The starting design is a 64-residue minibinder that rests its second and third helices against the target, the self-protective colicin-like immunity protein from Actinomycetes. All structures and binding effects described here, however plausible, are computed rather than measured.

Target sequence: MTGPGLDEIEAWFDAVLSGRVTRDEADRWAMRWLRDDSAGLVELDAEQLWALDLLGGIDLPDGSGAGFLHSEEQVREWRDEVRVRRRQSA

Starting binder sequence: PKTIEEVVKDIEEMVEAGELAEALKYILKEAYGFSDAEDDNILIEMIIDVMDMYREYIRKENGQ

Modelled complex:
């Protein structure tokens, strides 16, 4: 089984930023792939691992518990970097 | 890539500066950057456990 391409991963970033999915949903989606890869059930390349790793833990709370550890600006910077790498791979 | 010693020192500086949440994120990202098939499997499970512990810690600290 192959993992998600950078186009699908970028779409998850867009969905988080737009509010179409929660950060909890994005974390669970990404961590499933990362866990499956570590168990040898799927084979992810270096770019897939890198991009999925950004989504893993995206739901981690800040110290107050009312916000997130990673700001919206940080998440947007990650999405933009995924987009750049996706376009370079195309 | 950073050595294990460099990662530990970065974590210690973050903890001393009161940036515990940043230290946990740093561990998660740097640990993934050290690829070894068997160590990766153990490492991913430890990262998952650490993230769950952090989530519970913040929940408890905020009266839950």

Helix 3 supplies most of the interface. Binder I44, I48 and M51 lie along target M31, binder Y54 sits against target L60 and P61, and binder R55 forms salt bridges with target D27 and D59. From helix 2, binder K25 meets target L69 and H70, and binder Y32 meets target D53. Each candidate alters the best binder so far, called the parent, and is compared with it.

## Candidate 1: R55→V

Valine replaces the helix 3 arginine that pairs with target D27 and D59 and leans on L60. Predicted affinity falls sharply, and the parent is kept. The model cannot place this candidate reliably, probably because a short, neutral side chain can neither reach the aspartates nor complement their charge.

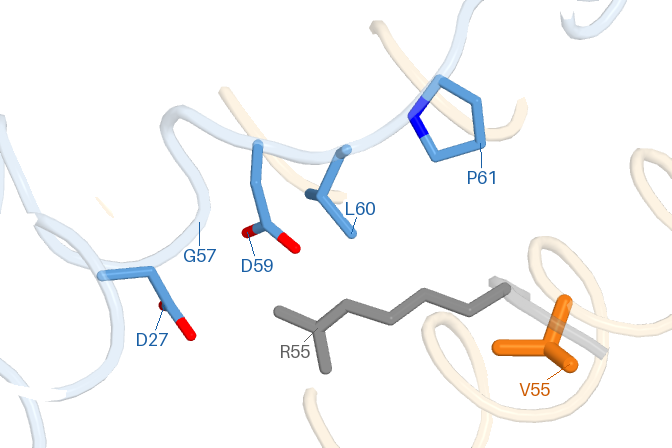
R55→V laid onto the parent's pose near target D27, D59 and L60, with the old side chain gray, the new one orange and target residues blue. Dashes in these pictures mark polar contacts in a single prediction; the discussion ignores those that don't recur across predictions.

## Candidate 2: Y32→A

This change removes the helix 2 ring that lies against target D53. It is computed to be strongly favorable, and the candidate becomes the parent. A32 only grazes target W50 and R85, but the binder shifts: its L28 now meets target D53 and W78, and its D40 meets target L49, while its I48 leaves target R35. The tyrosine's bulk may have obstructed this seating.

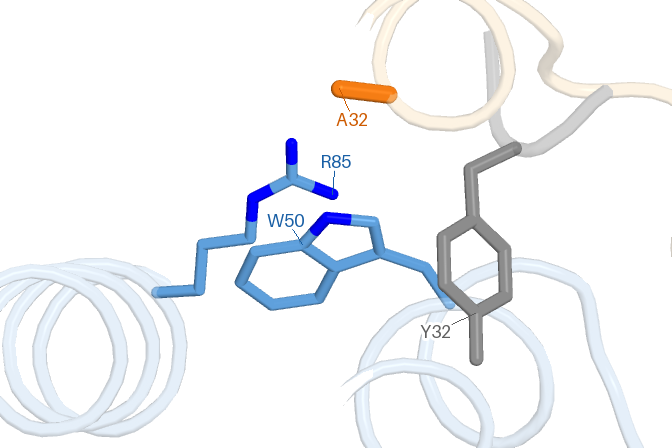
Y32→A near target W50 and R85, with the old binder laid onto the new pose.

## Candidate 3: D40→V

The helix 3 aspartate resting on target L49 becomes valine. Predicted binding is greatly improved, so the change is carried forward. V40 touches target A46 and L49, and binder A32, A37 and I44 gain contacts with target W50, D45 and D53, respectively. A nonpolar side chain likely suits this patch because it avoids the cost of stripping water from a carboxylate.

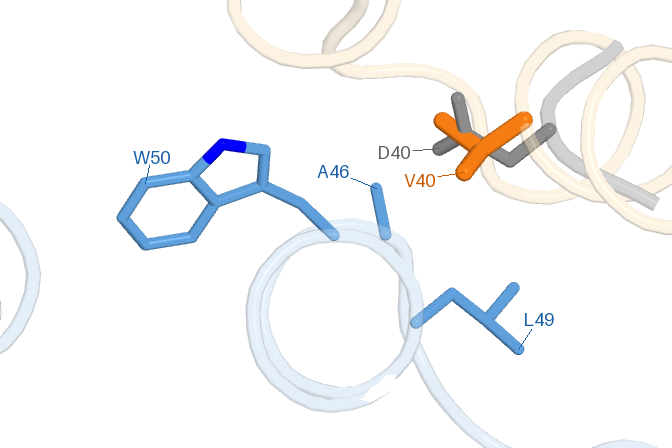
D40→V beside target A46, L49 and W50.

## Candidate 4: I44→V

Binder I44, on helix 3 against target L34, L49 and D53, is shortened by one carbon. Predicted binding is essentially unchanged, and the parent stays. V44 keeps the same partners and binder N41 picks up target L49, suggesting that the extra carbon is dispensable.

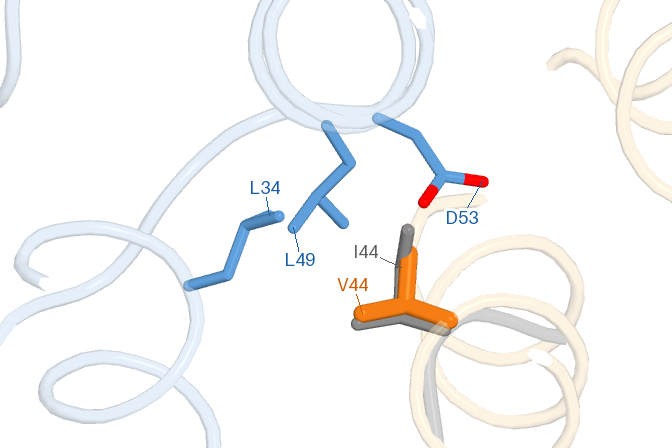
I44→V among target L34, L49 and D53.

## Candidate 5: R55→H

Histidine takes the place of the arginine bridging target D27 and D59. The candidate is expected to be a weaker binder and is set aside. H55 still touches target L60 but forms no salt bridge, consistent with a shorter, mostly uncharged side chain.

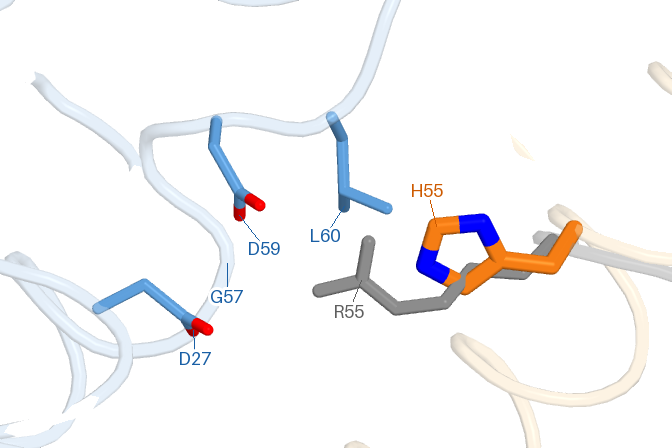
R55→H near target D27, D59 and L60.

## Candidate 6: I27→Y and A32→Q

Both changes lie in helix 2, where I27 skims target D53, and A32 touches target W50 and hydrogen-bonds through its backbone to target R85. Predicted affinity falls, and neither is kept. Y27 gains a hydrogen bond to target D53, but Q32 retains only marginal contact, and binder L28, V40 and I44 each lose some packing. The pair seems to loosen the fit, though their shares cannot be separated here.

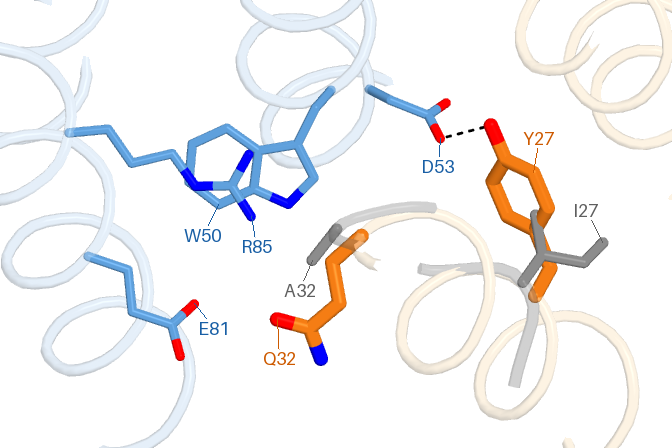
I27→Y and A32→Q with target W50, D53, E81 and R85.

## Candidate 7: Y57→K

Lysine replaces a helix 3 tyrosine that has no persistent contact with the target. The change is computed to be about neutral and is not adopted. K57 likewise finds no lasting partner, which probably explains the indifference.

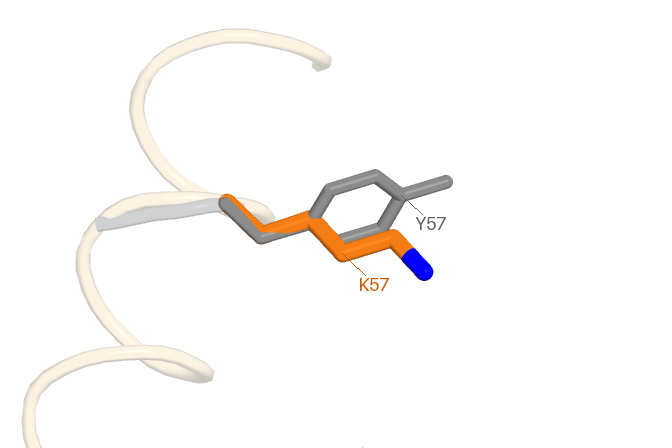
Y57→K, with no target residue near enough to be drawn.

## Candidate 8: M51→H and R55→S

On helix 3, M51 covers target M31, G56 and L60, while R55 pairs with target D27 and D59. With both replaced, the candidate is far less likely to bind, by the model, and is dropped. H51 hydrogen-bonds to target D27 and binder D52 pairs with target R35, but S55 only brushes target L60, and binder A32 and A37 lose their contacts. The new polar interactions apparently cannot offset these losses.

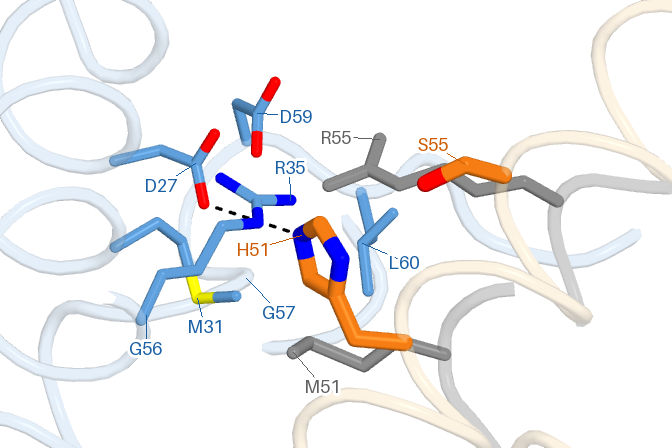
M51→H and R55→S near target D27, M31, D59 and L60.

## Candidate 9: Y54→K

Lysine replaces the helix 3 tyrosine that lies against target L60, P61 and L69 and hydrogen-bonds to the P61 backbone. Predicted binding is greatly reduced, so the parent stands. No dependable binding arrangement emerges, and a flexible, charged side chain may be a poor match for this largely nonpolar surface.

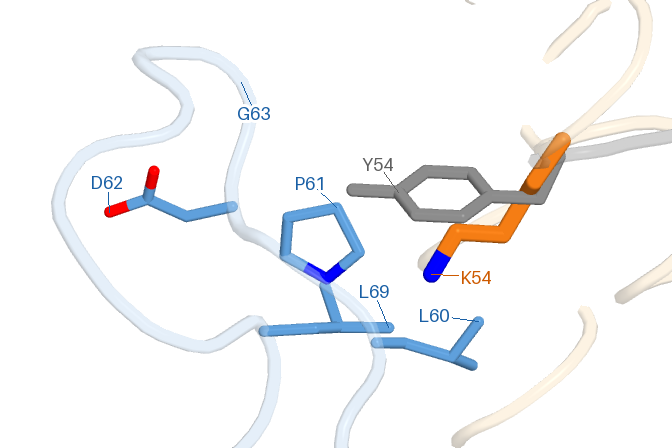
Y54→K laid onto the parent's pose near target L60, P61 and L69.

## Candidate 10: A32→M

Binder A32, beside target W50 and R85, is lengthened to methionine. Predicted affinity holds about level, and alanine is retained. M32 keeps those contacts and reaches target L54. Elsewhere, binder V40 gains target W50, while binder R55 loses its bridge to target D27. The site appears to accommodate a flexible chain without net benefit.

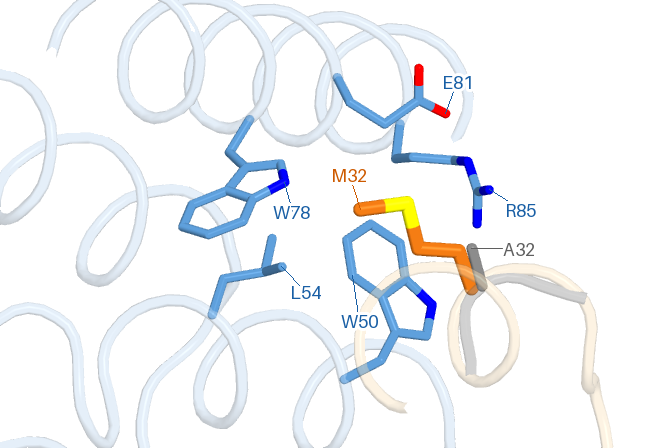
A32→M among target W50, L54, W78 and R85.

## Candidate 11: A32→L

The same alanine, next to target W50, now becomes leucine. This is computed to be unfavorable and is not kept. L32 touches target W50 and R85 and preserves the backbone hydrogen bond, so the contacts do not explain the result. Branched leucine may adapt to the space less easily than methionine.

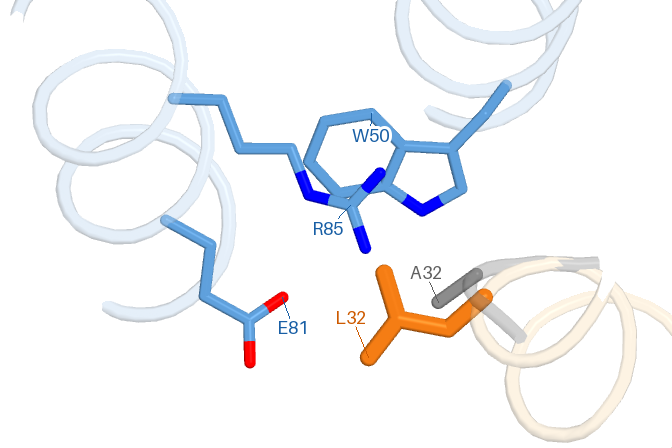
A32→L beside target W50, E81 and R85.

## Candidate 12: Y54→I

Isoleucine replaces the tyrosine lying on target L60, P61 and L69. The candidate is expected to be a much weaker binder and is discarded. Its placement on the target is uncertain, which suggests that hydrophobicity alone cannot stand in for tyrosine's flat ring, reach and hydroxyl.

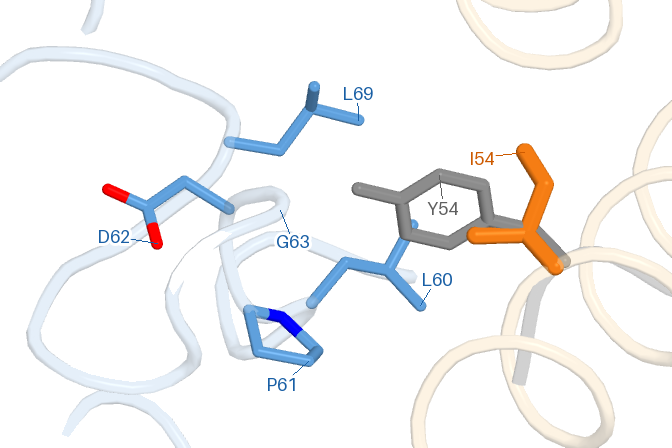
Y54→I laid onto the parent's pose near target L60, P61 and L69.

## Candidate 13: E45→M and R55→Y

In the parent's helix 3, E45 lightly touches target S38, and R55 bridges target D27 and D59. Predicted binding is reduced by the paired changes, and the parent remains. M45 stays peripheral. Y55 rests on target L60 and P61, and binder I58 gains target G63, but the salt bridges are gone, which is the likelier source of the decline.

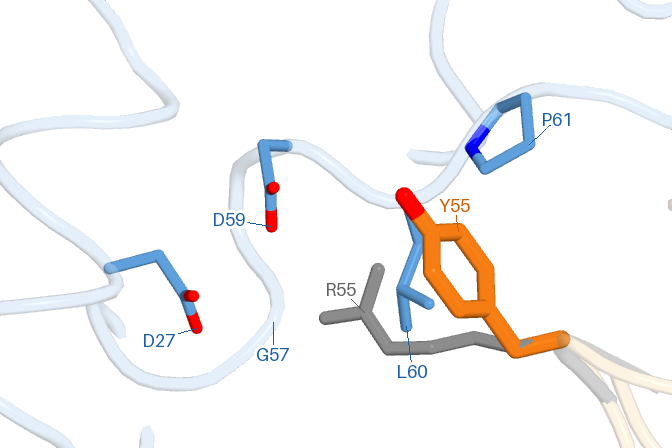
R55→Y near target D27, D59, L60 and P61.

## Candidate 14: I44→V and I47→D

Two helix 3 isoleucines change: I44, against target L34, L49 and D53, and I47, against target D53. Predicted affinity rises, making this candidate the parent. V44 keeps its partners, while D47 puts a negative charge close to target D53. Binder L24 gains target L69, binder V40 gains target W50, and binder A37 moves from target D45 to A46.

Since I44→V alone is neutral, the gain probably comes from I47→D or the combination. Like charges should repel, so the local contacts do not account for it, although the adjusted packing elsewhere might.

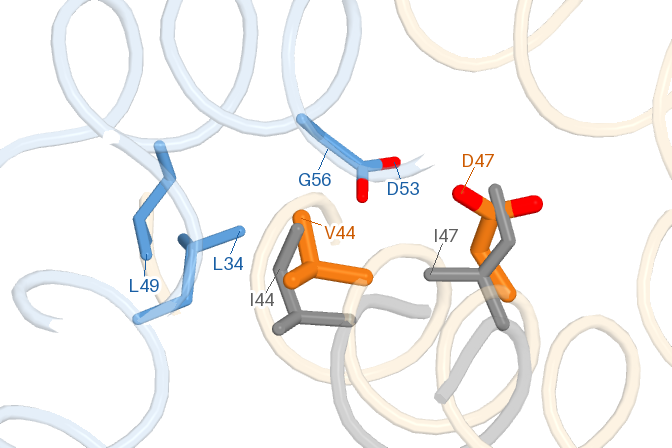
I44→V and I47→D with target L34, L49, D53 and G56.

## Candidate 15: A37→L

The helix 3 alanine touching target A46 becomes leucine. By the model, the candidate is about as likely to bind as the parent, which is kept. L37 adds target D45, but binder A32 loses target W50 and binder V44 loses target L34, so the effects may cancel.

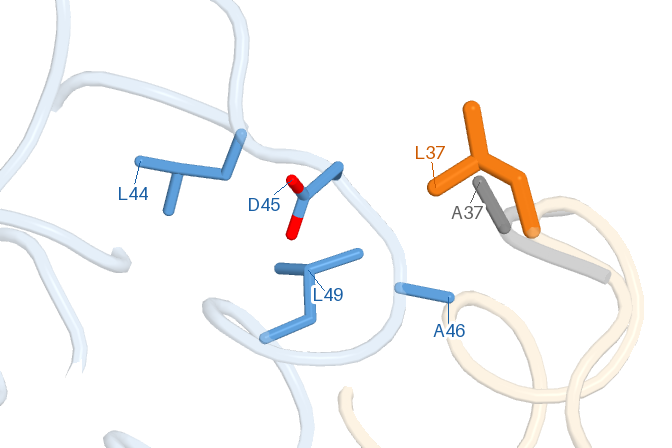
A37→L near target D45, A46 and L49.

## Candidate 16: D47→H and Y54→Q

Histidine replaces the aspartate beside target D53, and glutamine replaces the tyrosine on target L60, P61 and L69. Predicted binding is roughly unchanged, and neither change is adopted. H47 hydrogen-bonds to target D53, whereas Q54 hardly reaches target L60. Relief of charge repulsion may offset the lost ring, or glutamine may simply be better tolerated than lysine or isoleucine, but neither change is tested alone.

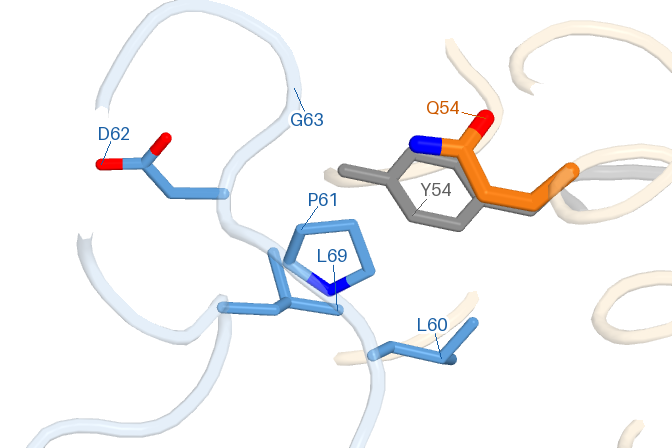
Y54→Q near target L60, P61 and L69.

## Candidate 17: A32→Q and S35→V

Binder A32 contacts target W50 and R85, and binder S35, in a loop, grazes target A46. Changing both leaves predicted affinity about the same, and the parent stays. Q32 and V35 reproduce the old contacts. Glutamine thus seems tolerable at position 32, hinting that the decline in candidate 6 involves I27→Y, although the parents differ.

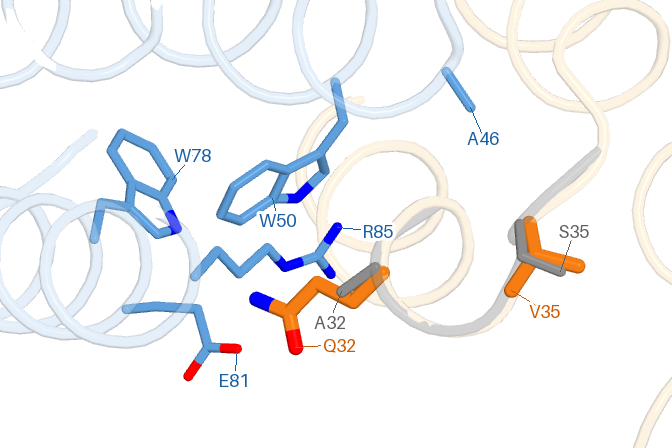
A32→Q and S35→V near target A46, W50 and R85.

## Final design and target preferences

The best design overall is candidate 14, which carries Y32→A, D40→V, I44→V and I47→D. It has a confidently modelled interface and is expected to be a much stronger binder than the starting design.

Final binder sequence: PKTIEEVVKDIEEMVEAGELAEALKYILKEAAGFSDAEDVNILVEMDIDVMDMYREYIRKENGQ

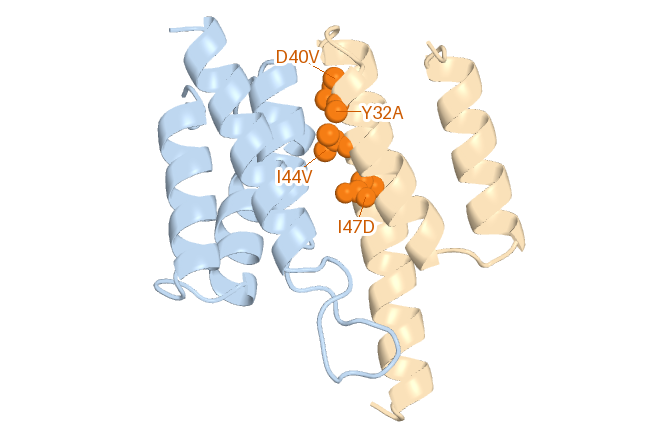
The final complex, with the target pale blue, the binder pale orange and side chains that differ from the start as orange spheres.

The predictions favor a largely nonpolar helix 3 face with a charged anchor. Arginine at binder position 55 complements target D27 and D59, and every candidate replacing it has lower predicted affinity. Tyrosine at 54 suits target L60, P61 and L69. Lysine and isoleucine there are strongly disfavored, while glutamine is neutral in its only test, alongside D47→H. Position 40 favors nonpolar valine over aspartate against target A46, L49 and W50, and position 44 accepts valine or isoleucine. Aspartate at 47 is favored in combination with V44, for reasons that remain unclear.

On helix 2, the predictions favor leaving room for binder L28 to settle against target D53, L54 and W78. Alanine suffices at binder position 32, and flexible methionine or glutamine appears tolerated, but branched leucine and especially bulky tyrosine are best avoided.